Designing a Minibinder for a Ribonuclease P Protein

A phenylalanine juts from a helix of the target, the protein component of ribonuclease P from a candidate-phylum bacterium. Beside it lie an isoleucine and a tyrosine, in a site otherwise rich in lysine and arginine. Every structure and outcome described here is computed rather than measured.

Target sequence: MLPKEKRLKRQREFIQVYRKGKVCRIDPLTVHALPASDLKVAFVVPKSVGKAVVRNRLKRRLSEAVRLNQDLFQNHHLIFRIEKDALPEKFSQLEELIRKVARGIYDQGPDPHN

Starting binder: QSLAEIIALLRSNDKKVRREGARAFVSYLRRNESEARYFTEALDPLFSFIFEHEDDEDDEELKDLVSALFDAFLFILDKQRQ

Co-folded model of the target and the binder:
Amino acid sequence: MLPKEKRLKRQREFIQVYRKGKVCRIDPLTVHALPASDLKVAFVVPKSVGKAVVRNRLKRRLSEAVRLNQDLFQNHHLIFRIEKDALPEKFSQLEELIRKVARGIYDQGPDPHN
Amino acid sequence: QSLAEIIALLRSNDKKVRREGARAFVSYLRRNESEARYFTEALDPLFSFIFEHEDDEDDEELKDLVSALFDAFLFILDKQRQ
């Protein structure tokens, strides 16, 4: 579990990320990311994804992967949405998924060598 | 039951009353989806309820309610878009 100070739990901050954050979609994740001076994260699993036990398991697994790899998301406020029950079964594959998300967040700016 | 009455329940100091307000809000939104863009006053107490119970692991009805409220919170934001 991420410590309480790294949870995106203030309403106004959450709304800013949801409305103004850049969106990275890498199935089954939709991630909103907004540059910030610290790291804060929220995890959302829509009710339609499955029963409560399934939603809680998905949230726990993704939360743990992010907690162990916090350096990937420094200086961002993020909302991770898990759109369906399709997270990789192996933890190492889940870590690869969130590395792809991090690259998508950093690569969204225009930065050609030309 | 009016939105103002439901918001008052959600803001009660009594956990049981707040939960009653949460259930009432889900029903109210279901009946009043076309008005959701006007539910700004609900956003704060909905968000507070969601994070009050984010770590509750043993109450399946409460977990379902929290998820329904999170869906509702995002639905309101989507209707307000800007």

The 82-residue binder meets the target mainly through its second and third helices. Each mutant is built on and compared with the working design, the best version so far.

Q: What does L77Y, in the binder's third helix, do?

A: It is predicted to weaken binding greatly. Leu77 rests against target Ile15 and Tyr18, and tyrosine keeps both while reaching Arg19. Elsewhere, binder Glu57 gains a salt bridge to target Arg60, but some contacts with target Lys47 and Arg55 disappear. The larger ring may shift the whole helix. Leucine stays.

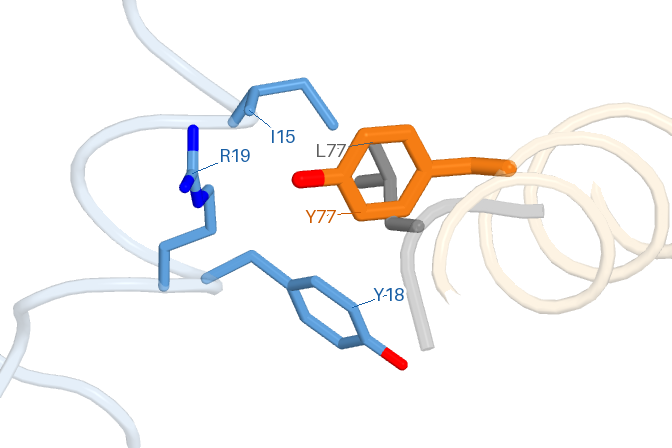
L77Y, with the old side chain in gray, the new one in orange, and target Ile15, Tyr18 and Arg19 in blue. These views use one predicted model apiece and draw its polar contacts as dashes; some don't hold up in repeat predictions, and the text doesn't count them.

Q: How do F47D in the second helix and K63Y in the third fare together?

A: The pair is predicted to weaken binding sharply and is dropped. Phe47 lies across target Lys9, Arg10, Gln11 and Phe14, while Lys63 meets target Ala52 and Arg55. The mutant cannot be placed reliably on the target. Replacing a packed ring with a charge is plausibly costly, but neither change is isolated.

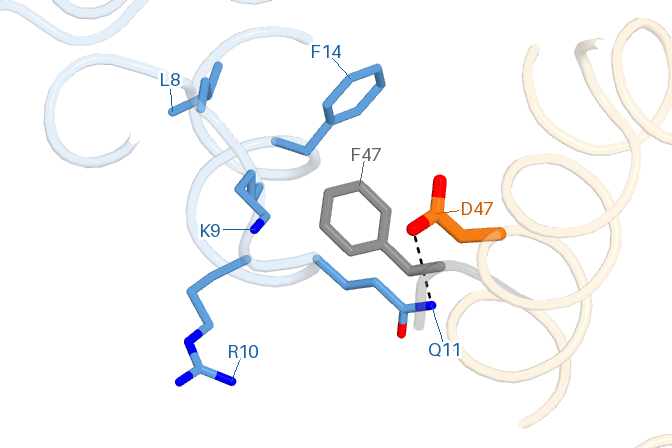
F47D beside target Leu8, Lys9, Arg10, Gln11 and Phe14.

Q: What about D71W, in the third helix?

A: Binding is predicted to weaken greatly, so aspartate stays. Asp71 hydrogen-bonds to the backbone of target Lys47, and with tryptophan no dependable arrangement emerges. A bulky ring probably cannot replace a small acceptor so close to the target's main chain.

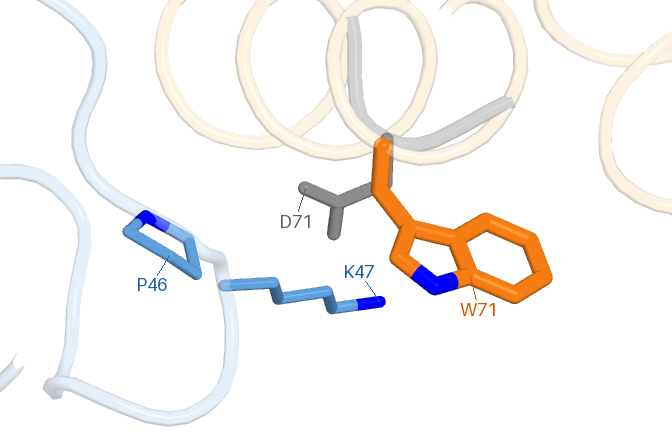
D71W beside target Pro46 and Lys47.

Q: What follows from I76V, on the same helix?

A: Predicted binding is essentially unchanged, and the change is not kept. Neither side chain touches the target consistently, which likely explains the indifference, although binder Asp44 picks up a contact with target Gln11.

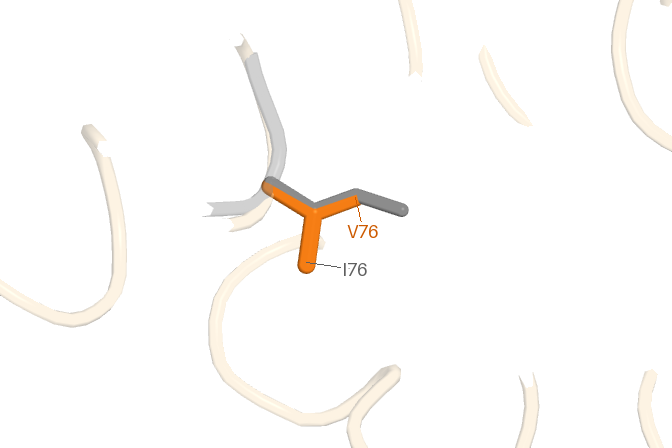
I76V, with no target residue near enough to be drawn.

Q: How does F73L, also in the third helix, compare?

A: It is predicted to weaken binding. Phe73 nestles against target Gln11, Phe14 and Ile15, whereas leucine only grazes Phe14. The smaller side chain apparently cannot cover this largely nonpolar patch, and phenylalanine remains.

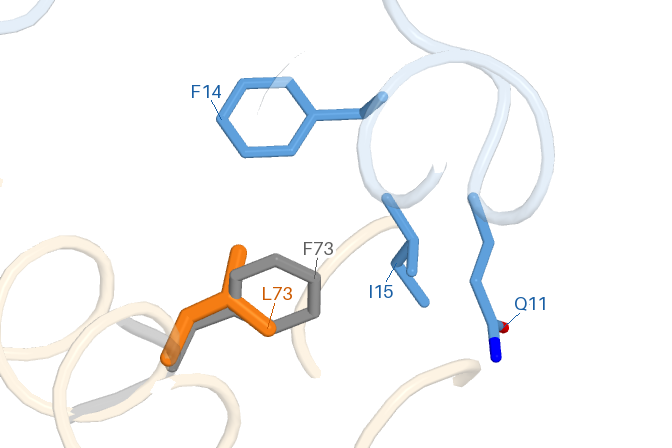
F73L beside target Gln11, Phe14 and Ile15.

Q: What happens with R81M, at the end of the binder's third helix?

A: This change is predicted to strengthen binding and enters the working design. The arginine merely brushes target Arg19, while methionine settles against both Tyr18 and Arg19. A flexible, uncharged chain probably suits the ring and avoids putting like charges together.

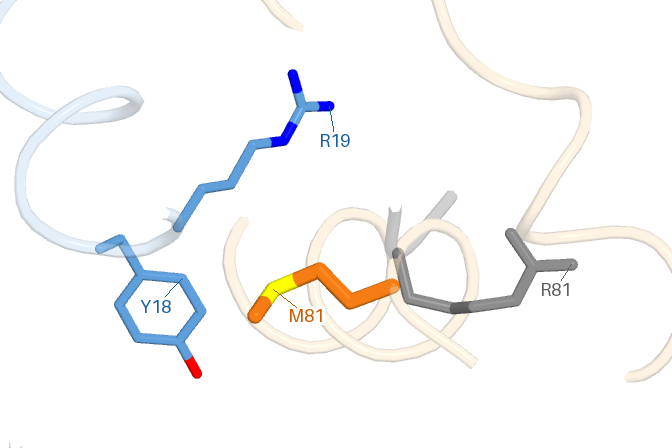
R81M beside target Tyr18 and Arg19.

Q: What does E54Q do in the second helix?

A: It leaves predicted binding about level, and glutamate stays. In this working design Glu54 only skims target Arg7 and Lys59. Glutamine hydrogen-bonds to Lys59, which may make up for the lost charge.

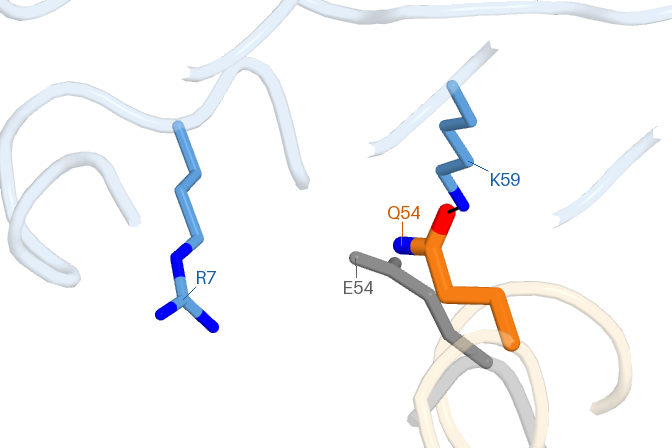
E54Q beside target Arg7 and Lys59.

Q: How does the third helix take K63Y with L74N?

A: Together they are predicted to weaken binding severely, and neither is kept. Lys63 touches target Ala52, and Leu74 covers target Phe14 and Tyr18. The mutant has no trustworthy bound structure. Polar asparagine may be a poor partner for those rings, but K63Y, never tried alone, could also be responsible.

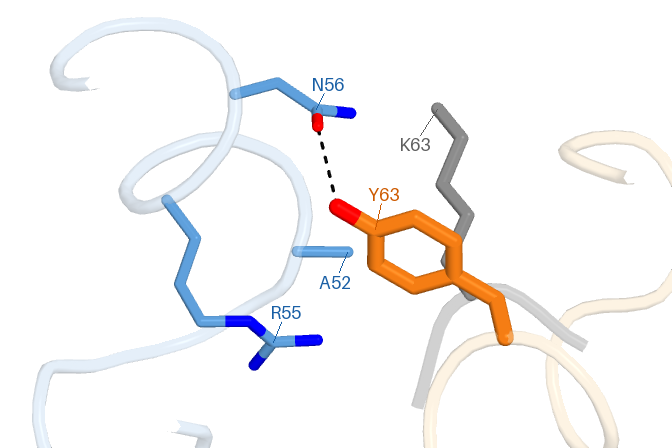
K63Y beside target Ala52, Arg55 and Asn56.

Q: What comes of D64N, in the third helix?

A: Binding is predicted to hold steady, and Asp64 remains. Both side chains lean on target Lys47, and the salt bridge to target Arg55 becomes a hydrogen bond. A neutral polar partner seems sufficient here.

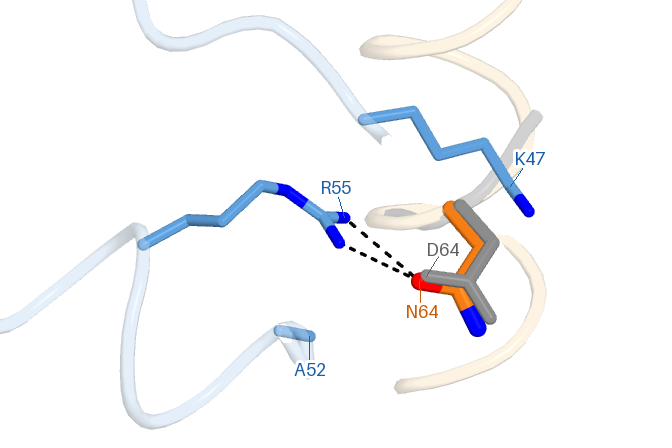
D64N beside target Lys47, Ala52 and Arg55.

Q: What is the effect of L77I?

A: It is predicted to strengthen binding and is carried forward. Like leucine, isoleucine sits against target Ile15 and Tyr18. The new contacts arise elsewhere: binder Asp44, Phe47 and Phe51 reach target Gln11, Leu8 and Arg7, respectively. The different branching may let the binder seat a little differently in this background.

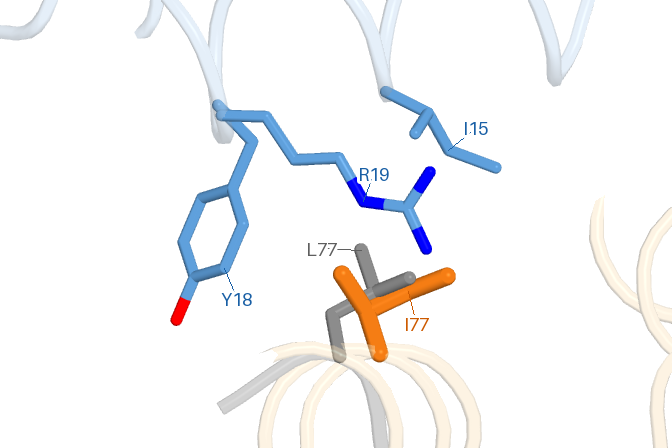
L77I beside target Ile15, Tyr18 and Arg19.

Q: How does E54K fare?

A: The mutant is predicted to weaken binding greatly and is set aside. In the current working design, Glu54 forms salt bridges with target Arg7 and Lys59, plus a backbone hydrogen bond with the latter. Lysine finds no lasting partner, and binder Phe51 and Asp55 also lose Arg7. Since glutamine is tolerated in the earlier background, repulsion probably matters more than the missing negative charge.

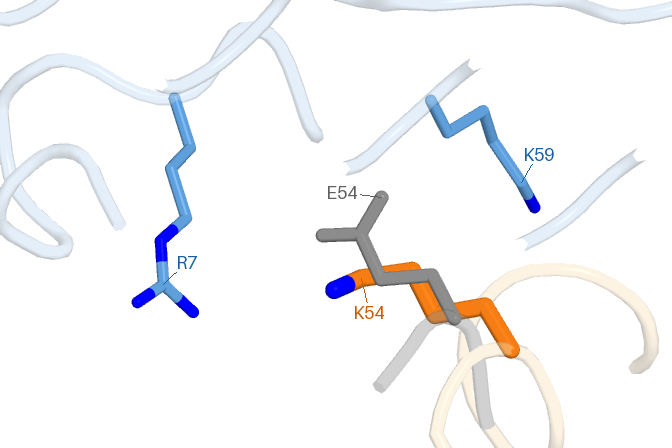
E54K beside target Arg7 and Lys59.

Q: What about E54P combined with D71W?

A: Predicted binding weakens sharply, and the working design stands. Glu54 normally engages target Arg7 and Lys59, and Asp71 the backbone of target Lys47, but this mutant's placement is too uncertain to read. D71W is already very costly alone, so the share due to proline, which often disrupts helices, is unknown.

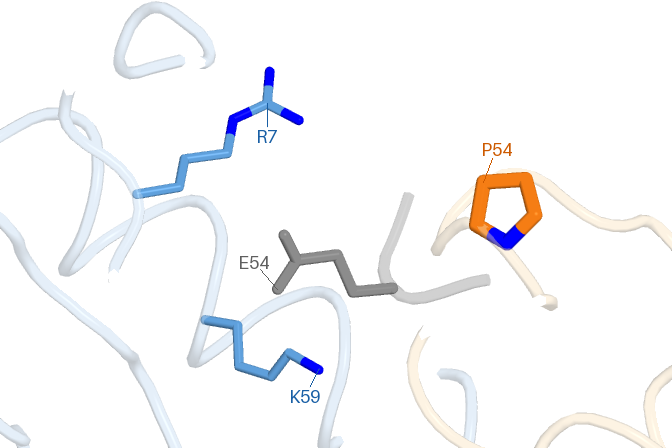
E54P beside target Arg7 and Lys59.

Q: What do L43F and F47Y do together in the second helix?

A: They are predicted to strengthen binding, and both are adopted. Leu43 hardly reaches target Gln11 and Ile15, while phenylalanine presses against both. Tyr47 keeps the old ring's contacts with target Leu8 through Gln11 and Phe14, and adds a hydrogen bond to the Leu8 backbone. Fuller packing and the new bond plausibly outweigh contacts lost at binder Asp44, Lys63 and Ala68, though the credit cannot be divided.

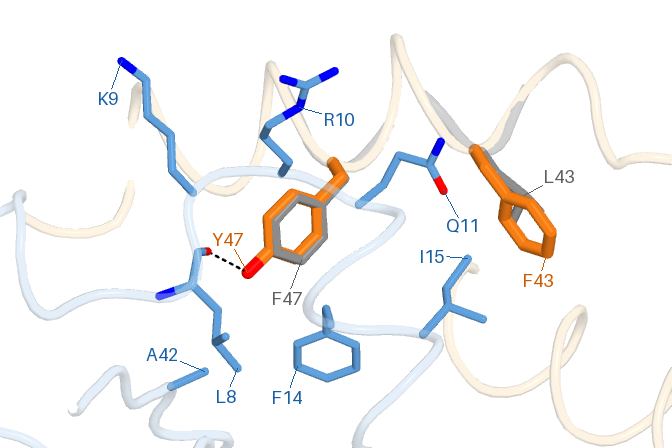
L43F and F47Y beside target Leu8 through Gln11, Phe14 and Ile15.

Q: What happens when I77L restores the original residue?

A: Predicted binding is about the same, so Ile77 stays. Leucine keeps target Ile15 and Tyr18 and also touches Arg19. Isoleucine's earlier advantage may depend on the rest of the binder; the contacts do not explain why it fades.

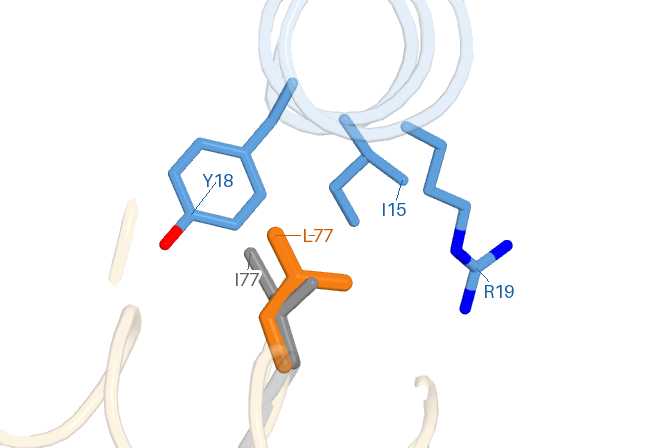
I77L beside target Ile15, Tyr18 and Arg19.

Q: How does L74R compare?

A: It is predicted to weaken binding, and leucine is retained. Arginine hydrogen-bonds to target Tyr18 but gives up leucine's contact with Phe14 and lies against the target's own Arg81. Binder Asp78 and Met81 also stop packing against Tyr18. Charge repulsion and poorer packing likely cost more than the hydrogen bond returns.

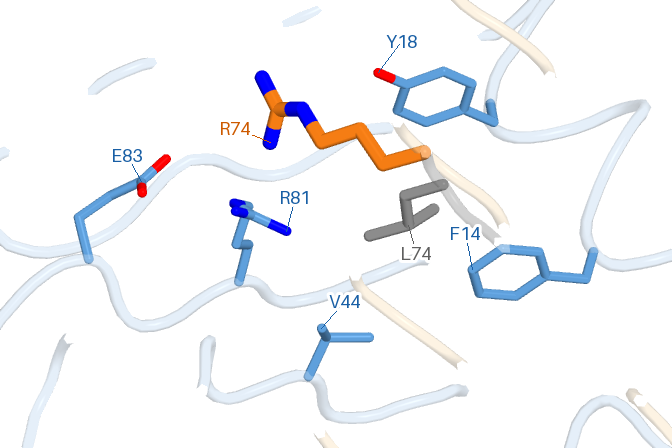
L74R beside target Phe14, Tyr18, Val44, Arg81 and Glu83.

Q: What results from F51L in the second helix with S67T in the third?

A: The combination is predicted to weaken binding greatly and is not kept. Phe51 spans target Lys4, Arg7, Leu8 and Lys9, whereas leucine reaches only Lys9. Binder Glu54 also loses its Arg7 salt bridge and its backbone bond with Lys59. Threonine preserves serine's contacts with target Lys47 and Arg55, so the missing ring is the likelier cause, though neither change is tested alone.

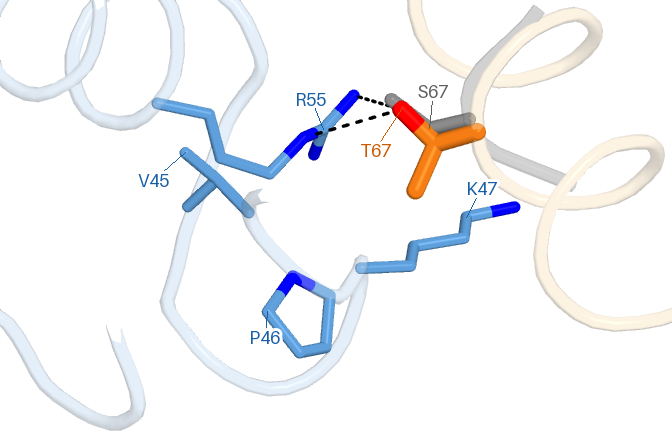
S67T beside target Val45, Pro46, Lys47 and Arg55.

The best design overall carries L43F, F47Y, L77I and R81M. It is predicted to bind far more strongly than the start, and its interface is modelled with confidence.

Final binder: QSLAEIIALLRSNDKKVRREGARAFVSYLRRNESEARYFTEAFDPLYSFIFEHEDDEDDEELKDLVSALFDAFLFIIDKQMQ

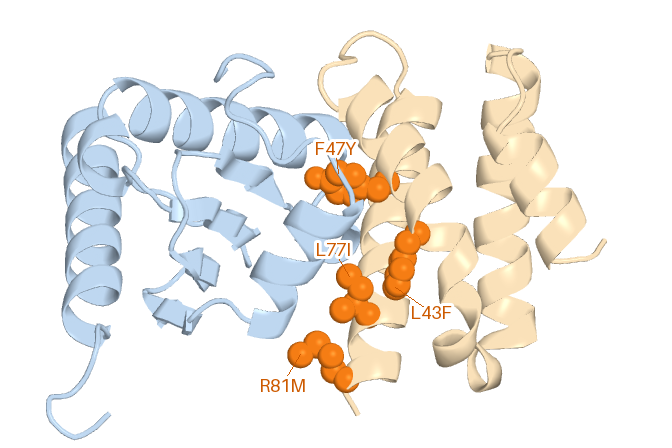
The final complex, with the target pale blue, the binder pale orange, and side chains that differ from the start as orange spheres.

The predictions favor a binder that covers target Phe14, Ile15 and Tyr18 with nonpolar side chains. In the binder, that means phenylalanine at 70 and 73, leucine at 74, isoleucine or leucine at 77, and methionine at 81. Aromatic rings at binder positions 43, 47 and 51 extend the cover from the target's helix onto the preceding loop, where Tyr47 also bonds to the backbone, although these positions are only varied in pairs of changes.

Around this core, the predictions favor acidic or neutral polar groups facing the target's basic residues. Binder Glu54 and Asp55 meet target Arg7, binder Asp64 and Ser67 meet target Arg55, and binder Asp71 holds the target backbone at Lys47. Amides are tolerated at 54 and 64. The predictions disfavor positive charge at binder positions 54 and 74, bulky rings at 71 and 77, and shrinking the ring at 73 or, less certainly, those at 47 and 51.